An arginine on a helix of the target, a class IV adenylate cyclase from Acidobacteriota, was the most distinctive residue of this site: both chains of the starting antibody Fv converged on it. The structures and outcomes described here were all predicted by computation, and none was measured in an assay.

Target sequence: MNDWLEIEKKYRLDARKYREVLSTLFELKAEFIGEDFEENKLFTNDYLTEKRAVLRLRKTTKGGFLTYKCRIQNNIGIKQQIEYETEVSDPAATEKIIENIGLKLRIIYEKRRKTWKLRNAEIVLDELPFGFFMEIEGSINAISEVEALLGADEYPVEHETYPNLTLRYGKENQGVIEARF

Starting design: VH: EVQLQESGPSLVKPSQTLSLTCSVTGDTIFISFSSWIRKFPGNKLEYMGYIYSNEEKYYHPSLKSRISITRDTSKNQHYLQLSSVTTEDTATYYCANDEFKYWGEGTLVTVSA VL: DIVLTQSPATLSVTPGDSVSLSCRASQSVKMNLHWYQQKSHESPRLLIKYASMLESGIPSRFSGSGSGTDFTLSINSVETEDFGMYFCQQTKSDPFTFGGGTKLEIK

Residues are numbered sequentially along each chain, not by an antibody numbering scheme. That arginine, target Arg19, belonged to a helical surface that also included Ala15, Ser23 and Phe26. The heavy chain reached further, onto target strands carrying Phe37, Arg112, Glu127 and Phe132. Each variant was compared with the parent sequence, meaning the best design up to that point, which at first was the starting design.

## Heavy Y52E

Heavy Tyr52, in CDR-H2, lay against target Ala15 and Phe132 and hydrogen-bonded to Arg19. With Y52E, predicted affinity decreased sharply, and the substitution was dropped.

The variant could not be placed on the target with confidence, so its contacts were unknown. Glutamate might seem a natural partner for arginine, but it is shorter than tyrosine and has no ring. The change probably removed useful packing and brought a charge next to nonpolar surface.

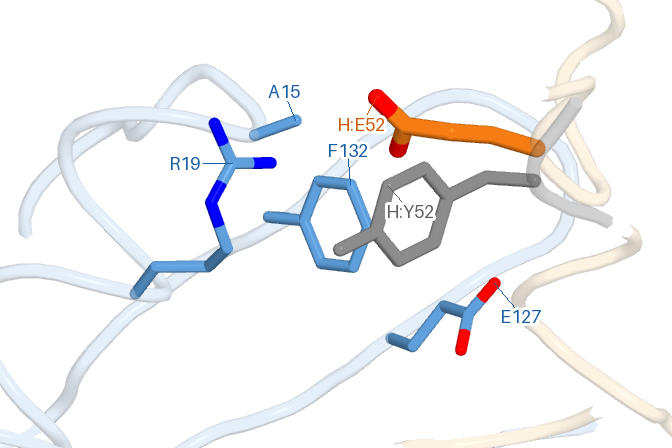
Heavy Y52E laid onto the earlier design's pose near target Ala15, Arg19, Glu127 and Phe132, with the old side chain gray, the new one orange and the target's residues blue. Each close-up shows one of several predicted models, with close polar atoms joined by dashes; the description keeps to bonds found in a majority of the models.

## Light N32R

In CDR-L1, light Asn32 formed a hydrogen bond with target Ser23. The N32R variant underperformed in silico by a wide margin and was set aside.

No reliable binding arrangement emerged. Arginine may have been too long for a space that suited asparagine, and its positive charge could have been unwelcome near target Arg19.

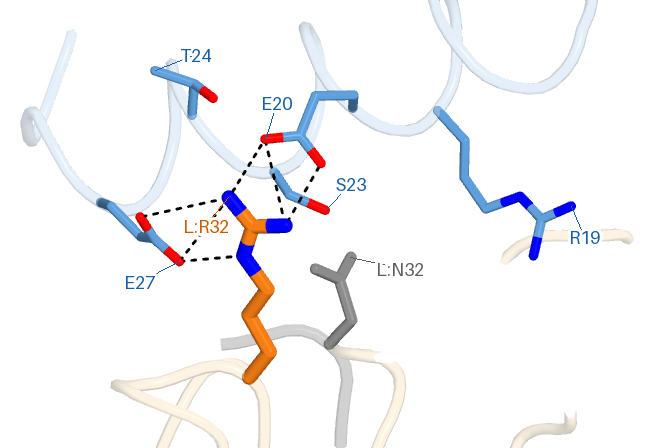
Light N32R with target Arg19, Glu20, Ser23, Thr24 and Glu27.

## Heavy S53E

Heavy Ser53, in CDR-H2, hydrogen-bonded to target Arg112 and touched Phe181. S53E caused a large decrease in predicted affinity, so serine stayed.

The modelled complex was too uncertain to interpret. A glutamate could in principle pair with target Arg112, but the acidic Glu127 was also nearby. Charge repulsion, or crowding in a space that suited serine, may have outweighed any attraction.

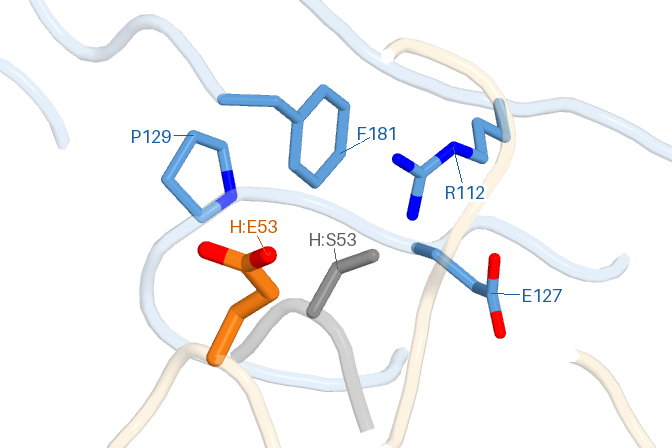
Heavy S53E among target Arg112, Glu127, Pro129 and Phe181.

## Heavy I31D

Heavy Ile31, in CDR-H1, met the target through a backbone hydrogen bond to Arg112. Replacing it with aspartate, I31D, gave a variant that badly underperformed the parent sequence in silico and was not kept.

There was no trustworthy pose, and the original contact did not explain the loss, since aspartate has the same backbone. The isoleucine side chain may have helped hold the loop in shape.

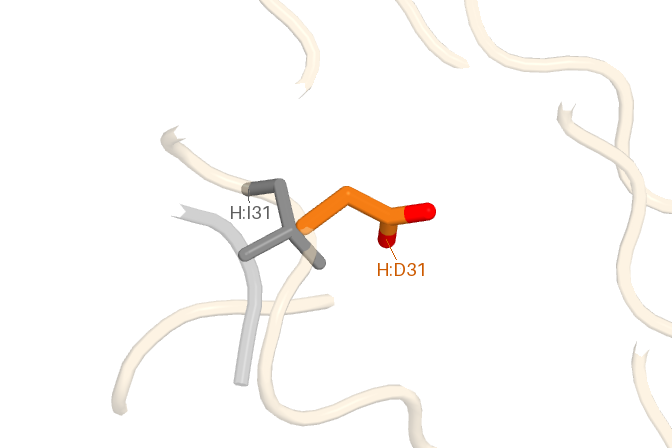
Heavy I31D laid onto the earlier design's pose, with no target residue close enough to be drawn.

## Light D94W

Light Asp94, in CDR-L3, formed a salt bridge with target Arg19. Predicted affinity decreased steeply with D94W, and the aspartate was retained.

The variant's position on the target remained unresolved. Tryptophan can stack against arginine, but it cannot supply a negative charge. Losing the salt bridge while adding a bulky ring was the likely cause.

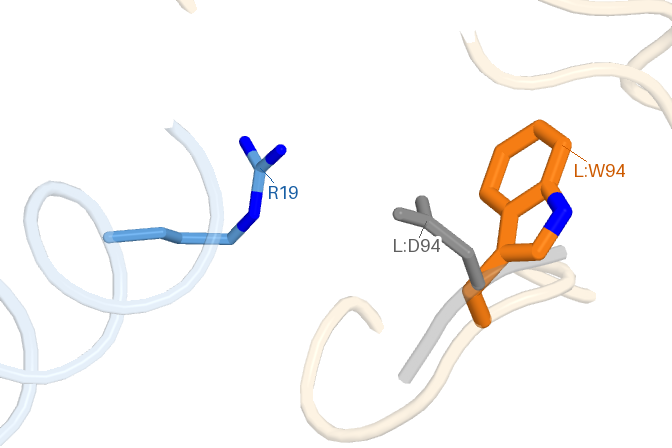
Light D94W beside target Arg19.

## Light F96Y

Also in CDR-L3, light Phe96 rested against target Arg19, and F96Y added a hydroxyl to its ring. This variant greatly underperformed in silico and was discarded.

It yielded no dependable model of the complex, leaving the reason open. The hydroxyl may have lacked room or a hydrogen-bonding partner. Even a conservative substitution can be costly where side chains fit closely.

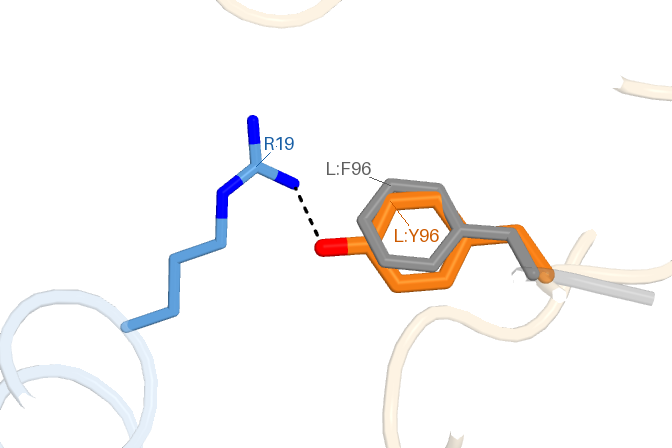
Light F96Y next to target Arg19.

## Heavy S32Y

The hydroxyl of heavy Ser32, in CDR-H1, hydrogen-bonded to target Glu127. After S32Y, predicted affinity decreased markedly, and the parent sequence stood.

The tyrosine lay against target Arg112 and Glu127 without that hydrogen bond. Heavy Phe30 moved from target Asp36 to Phe37 and gained a backbone hydrogen bond to Arg112. Meanwhile, heavy Ser53 lost its bond to target Arg112, and heavy framework residue Thr73 lost contact with target Phe181. The large ring apparently displaced its neighbors, and the new contacts did not compensate.

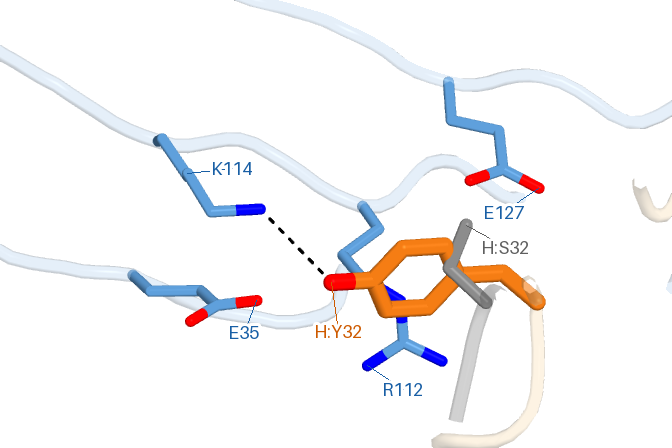
Heavy S32Y with target Glu35, Arg112, Lys114 and Glu127.

## Heavy N54F

Heavy Asn54, in CDR-H2, sat against target Gly131 and Phe132. The N54F variant underperformed heavily in silico and went no further.

No convincing bound structure was obtained. Although target Phe132 offered an aromatic neighbor, this spot bordered a loop with polar backbone groups. A large ring with no hydrogen-bonding atoms may have fitted poorly there.

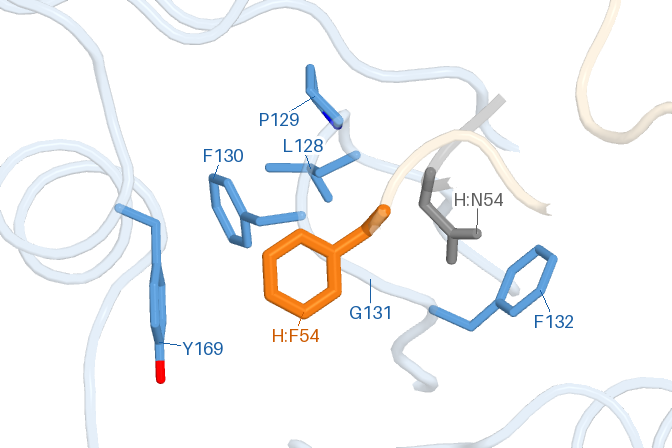
Heavy N54F near target Leu128, Pro129, Phe130, Gly131, Phe132 and Tyr169.

## Light N32D

N32D replaced light Asn32, the hydrogen-bonding partner of target Ser23, with an acid of almost the same shape. Predicted affinity increased, and this variant became the parent sequence.

Light Asp32 kept the bond to target Ser23, so the contacts alone did not explain the gain. A charged acceptor may have strengthened that bond, or the negative charge may have complemented nearby target Arg19, although no salt bridge appeared. Either reading would agree with the loss seen for the long, positive arginine at this position.

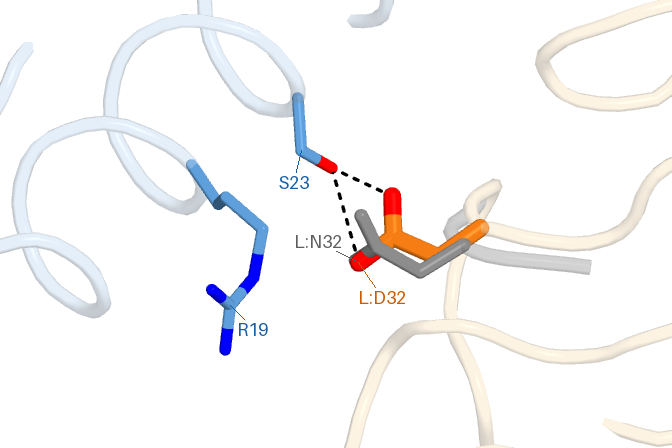
Light N32D with target Arg19 and Ser23.

## Heavy N54H

In the parent sequence, now carrying light N32D, heavy Asn54 touched only target Phe132. The N54H variant outperformed it in silico and was carried forward with both substitutions.

Heavy His54 formed side-chain and backbone hydrogen bonds with target Glu127 and nestled against Glu127, Pro129, Phe130, Gly131 and Phe132. Heavy Tyr52 lost its hydrogen bond to target Arg19, evidently a tolerable cost. Histidine offers a compact ring with polar nitrogens, so it could probably both fill this space and bond to the glutamate, a combination phenylalanine could not provide.

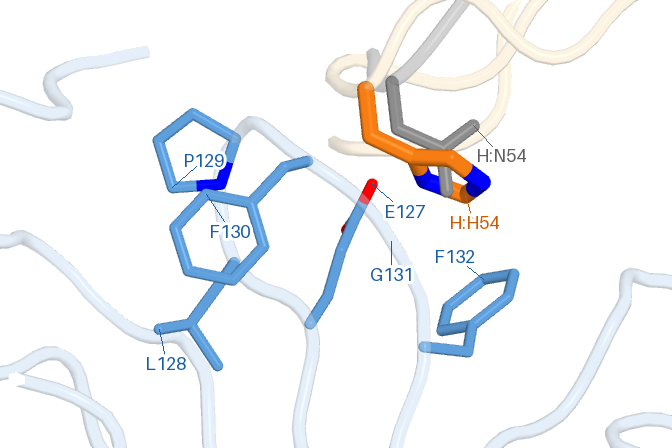
Heavy N54H against target Glu127, Leu128, Pro129, Phe130, Gly131 and Phe132.

## Light Y50T

Light Tyr50, in CDR-L2, covered target Ser23 and Phe26. Y50T decreased predicted affinity and was not adopted.

The threonine still touched target Phe26 but no longer reached Ser23. A short side chain probably covered less of the helix than the broad tyrosine ring had.

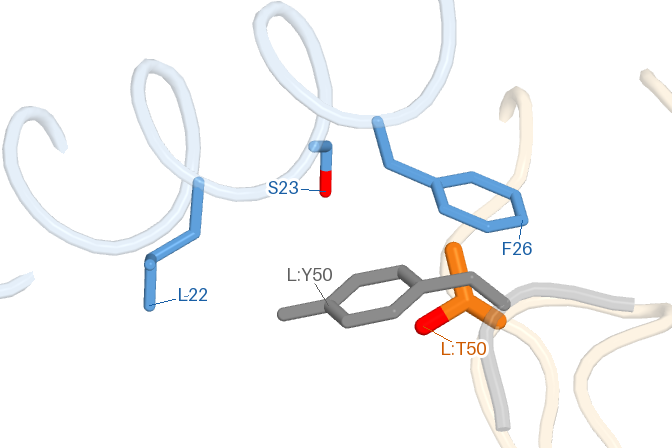
Light Y50T near target Leu22, Ser23 and Phe26.

## Heavy H54V

H54V replaced heavy His54, which hydrogen-bonded to target Glu127 and lay along the stretch from Pro129 to Phe132. The variant underperformed substantially in silico, so histidine remained.

The valine touched only target Gly131 and Phe132, and the bonds to Glu127 disappeared. Light Met31 gained a contact with target Glu27, which did not make up the difference. Taken with N54F, this suggested that hydrophobic contact was not enough here and that polarity mattered as well as shape.

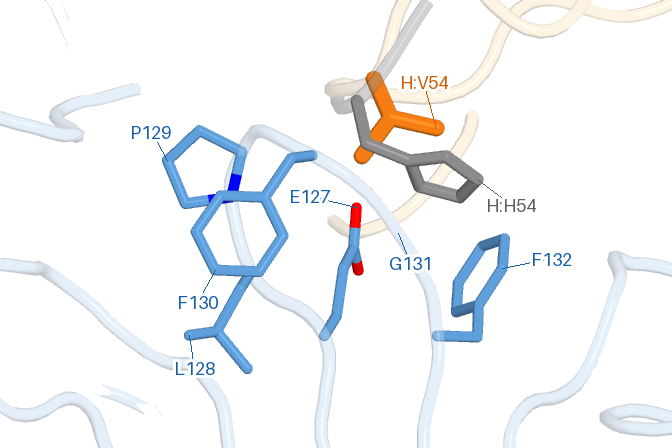
Heavy H54V with target Glu127, Leu128, Pro129, Phe130, Gly131 and Phe132.

## Heavy I29R

Heavy Ile29, in CDR-H1, leaned on target Phe37 and made a backbone hydrogen bond to Arg112. With I29R, predicted affinity was essentially unchanged, and the parent sequence was retained.

The arginine preserved both interactions, although heavy Ser53 lost a hydrogen bond to target Glu127 that was present in the parent sequence. The aliphatic stem of arginine can stand in for a hydrophobic side chain, and the backbone bond did not require isoleucine, which may explain the tolerance.

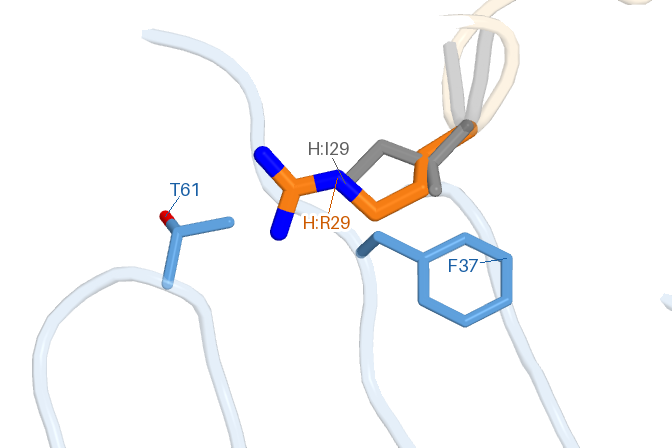
Heavy I29R near target Phe37 and Thr61.

## Heavy F30R

In the parent sequence, heavy Phe30 of CDR-H1 lay across target Glu35, Asp36 and Phe37. The F30R variant underperformed in silico and was rejected.

The arginine only grazed target Phe37 and Arg112, forming no salt bridge with either acidic residue. Heavy Ser53 again lost its bond to target Glu127. Because that also happened with I29R at no evident cost, the missing ring packing was the likelier cause.

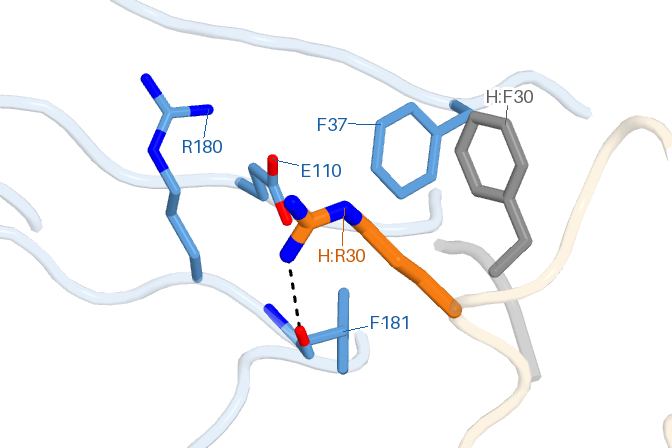
Heavy F30R, with the old binder laid onto the new pose, near target Phe37, Glu110, Arg180 and Phe181.

## The resulting design

The best design combined light N32D and heavy N54H. It far outperformed the starting design in silico, and its interface was predicted with confidence.

Final design: VH: EVQLQESGPSLVKPSQTLSLTCSVTGDTIFISFSSWIRKFPGNKLEYMGYIYSHEEKYYHPSLKSRISITRDTSKNQHYLQLSSVTTEDTATYYCANDEFKYWGEGTLVTVSA VL: DIVLTQSPATLSVTPGDSVSLSCRASQSVKMDLHWYQQKSHESPRLLIKYASMLESGIPSRFSGSGSGTDFTLSINSVETEDFGMYFCQQTKSDPFTFGGGTKLEIK

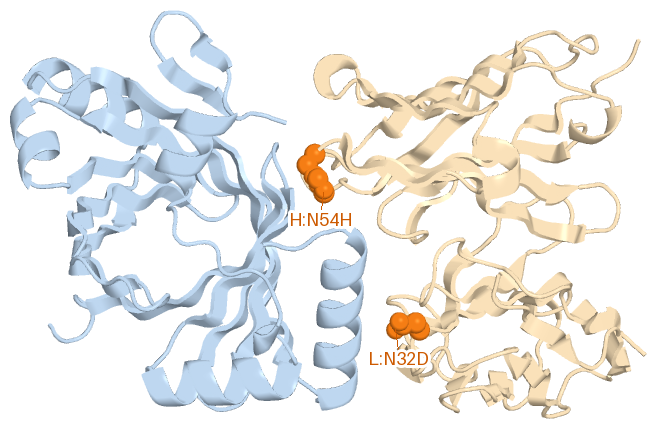
The whole final complex, with the target pale blue, the binder pale orange and the side chains that differ from the start as orange spheres.

## What this target wants from a binder

On the target's helix, the predictions favored an acid at light 94 to pair with Arg19, with phenylalanine at light 96 packed alongside. They favored a short acid at light 32 for target Ser23, tyrosine at light 50 over target Ser23 and Phe26, and tyrosine at heavy 52 against target Ala15 and Phe132.

Around target Arg112 and Glu127, the predictions favored small serines at heavy 32 and 53, and histidine at heavy 54 to combine packing with hydrogen bonding. Heavy 30 did better with an aromatic ring and heavy 31 with isoleucine, whereas heavy 29 accepted either isoleucine or arginine.

The predictions argued against bulk at heavy 32, nonpolar side chains at heavy 54, arginine at light 32, an added hydroxyl at light 96 and giving up the light 94 salt bridge. They also disfavored acids at heavy 31, 52 and 53, even though each of those positions had contacted a target arginine.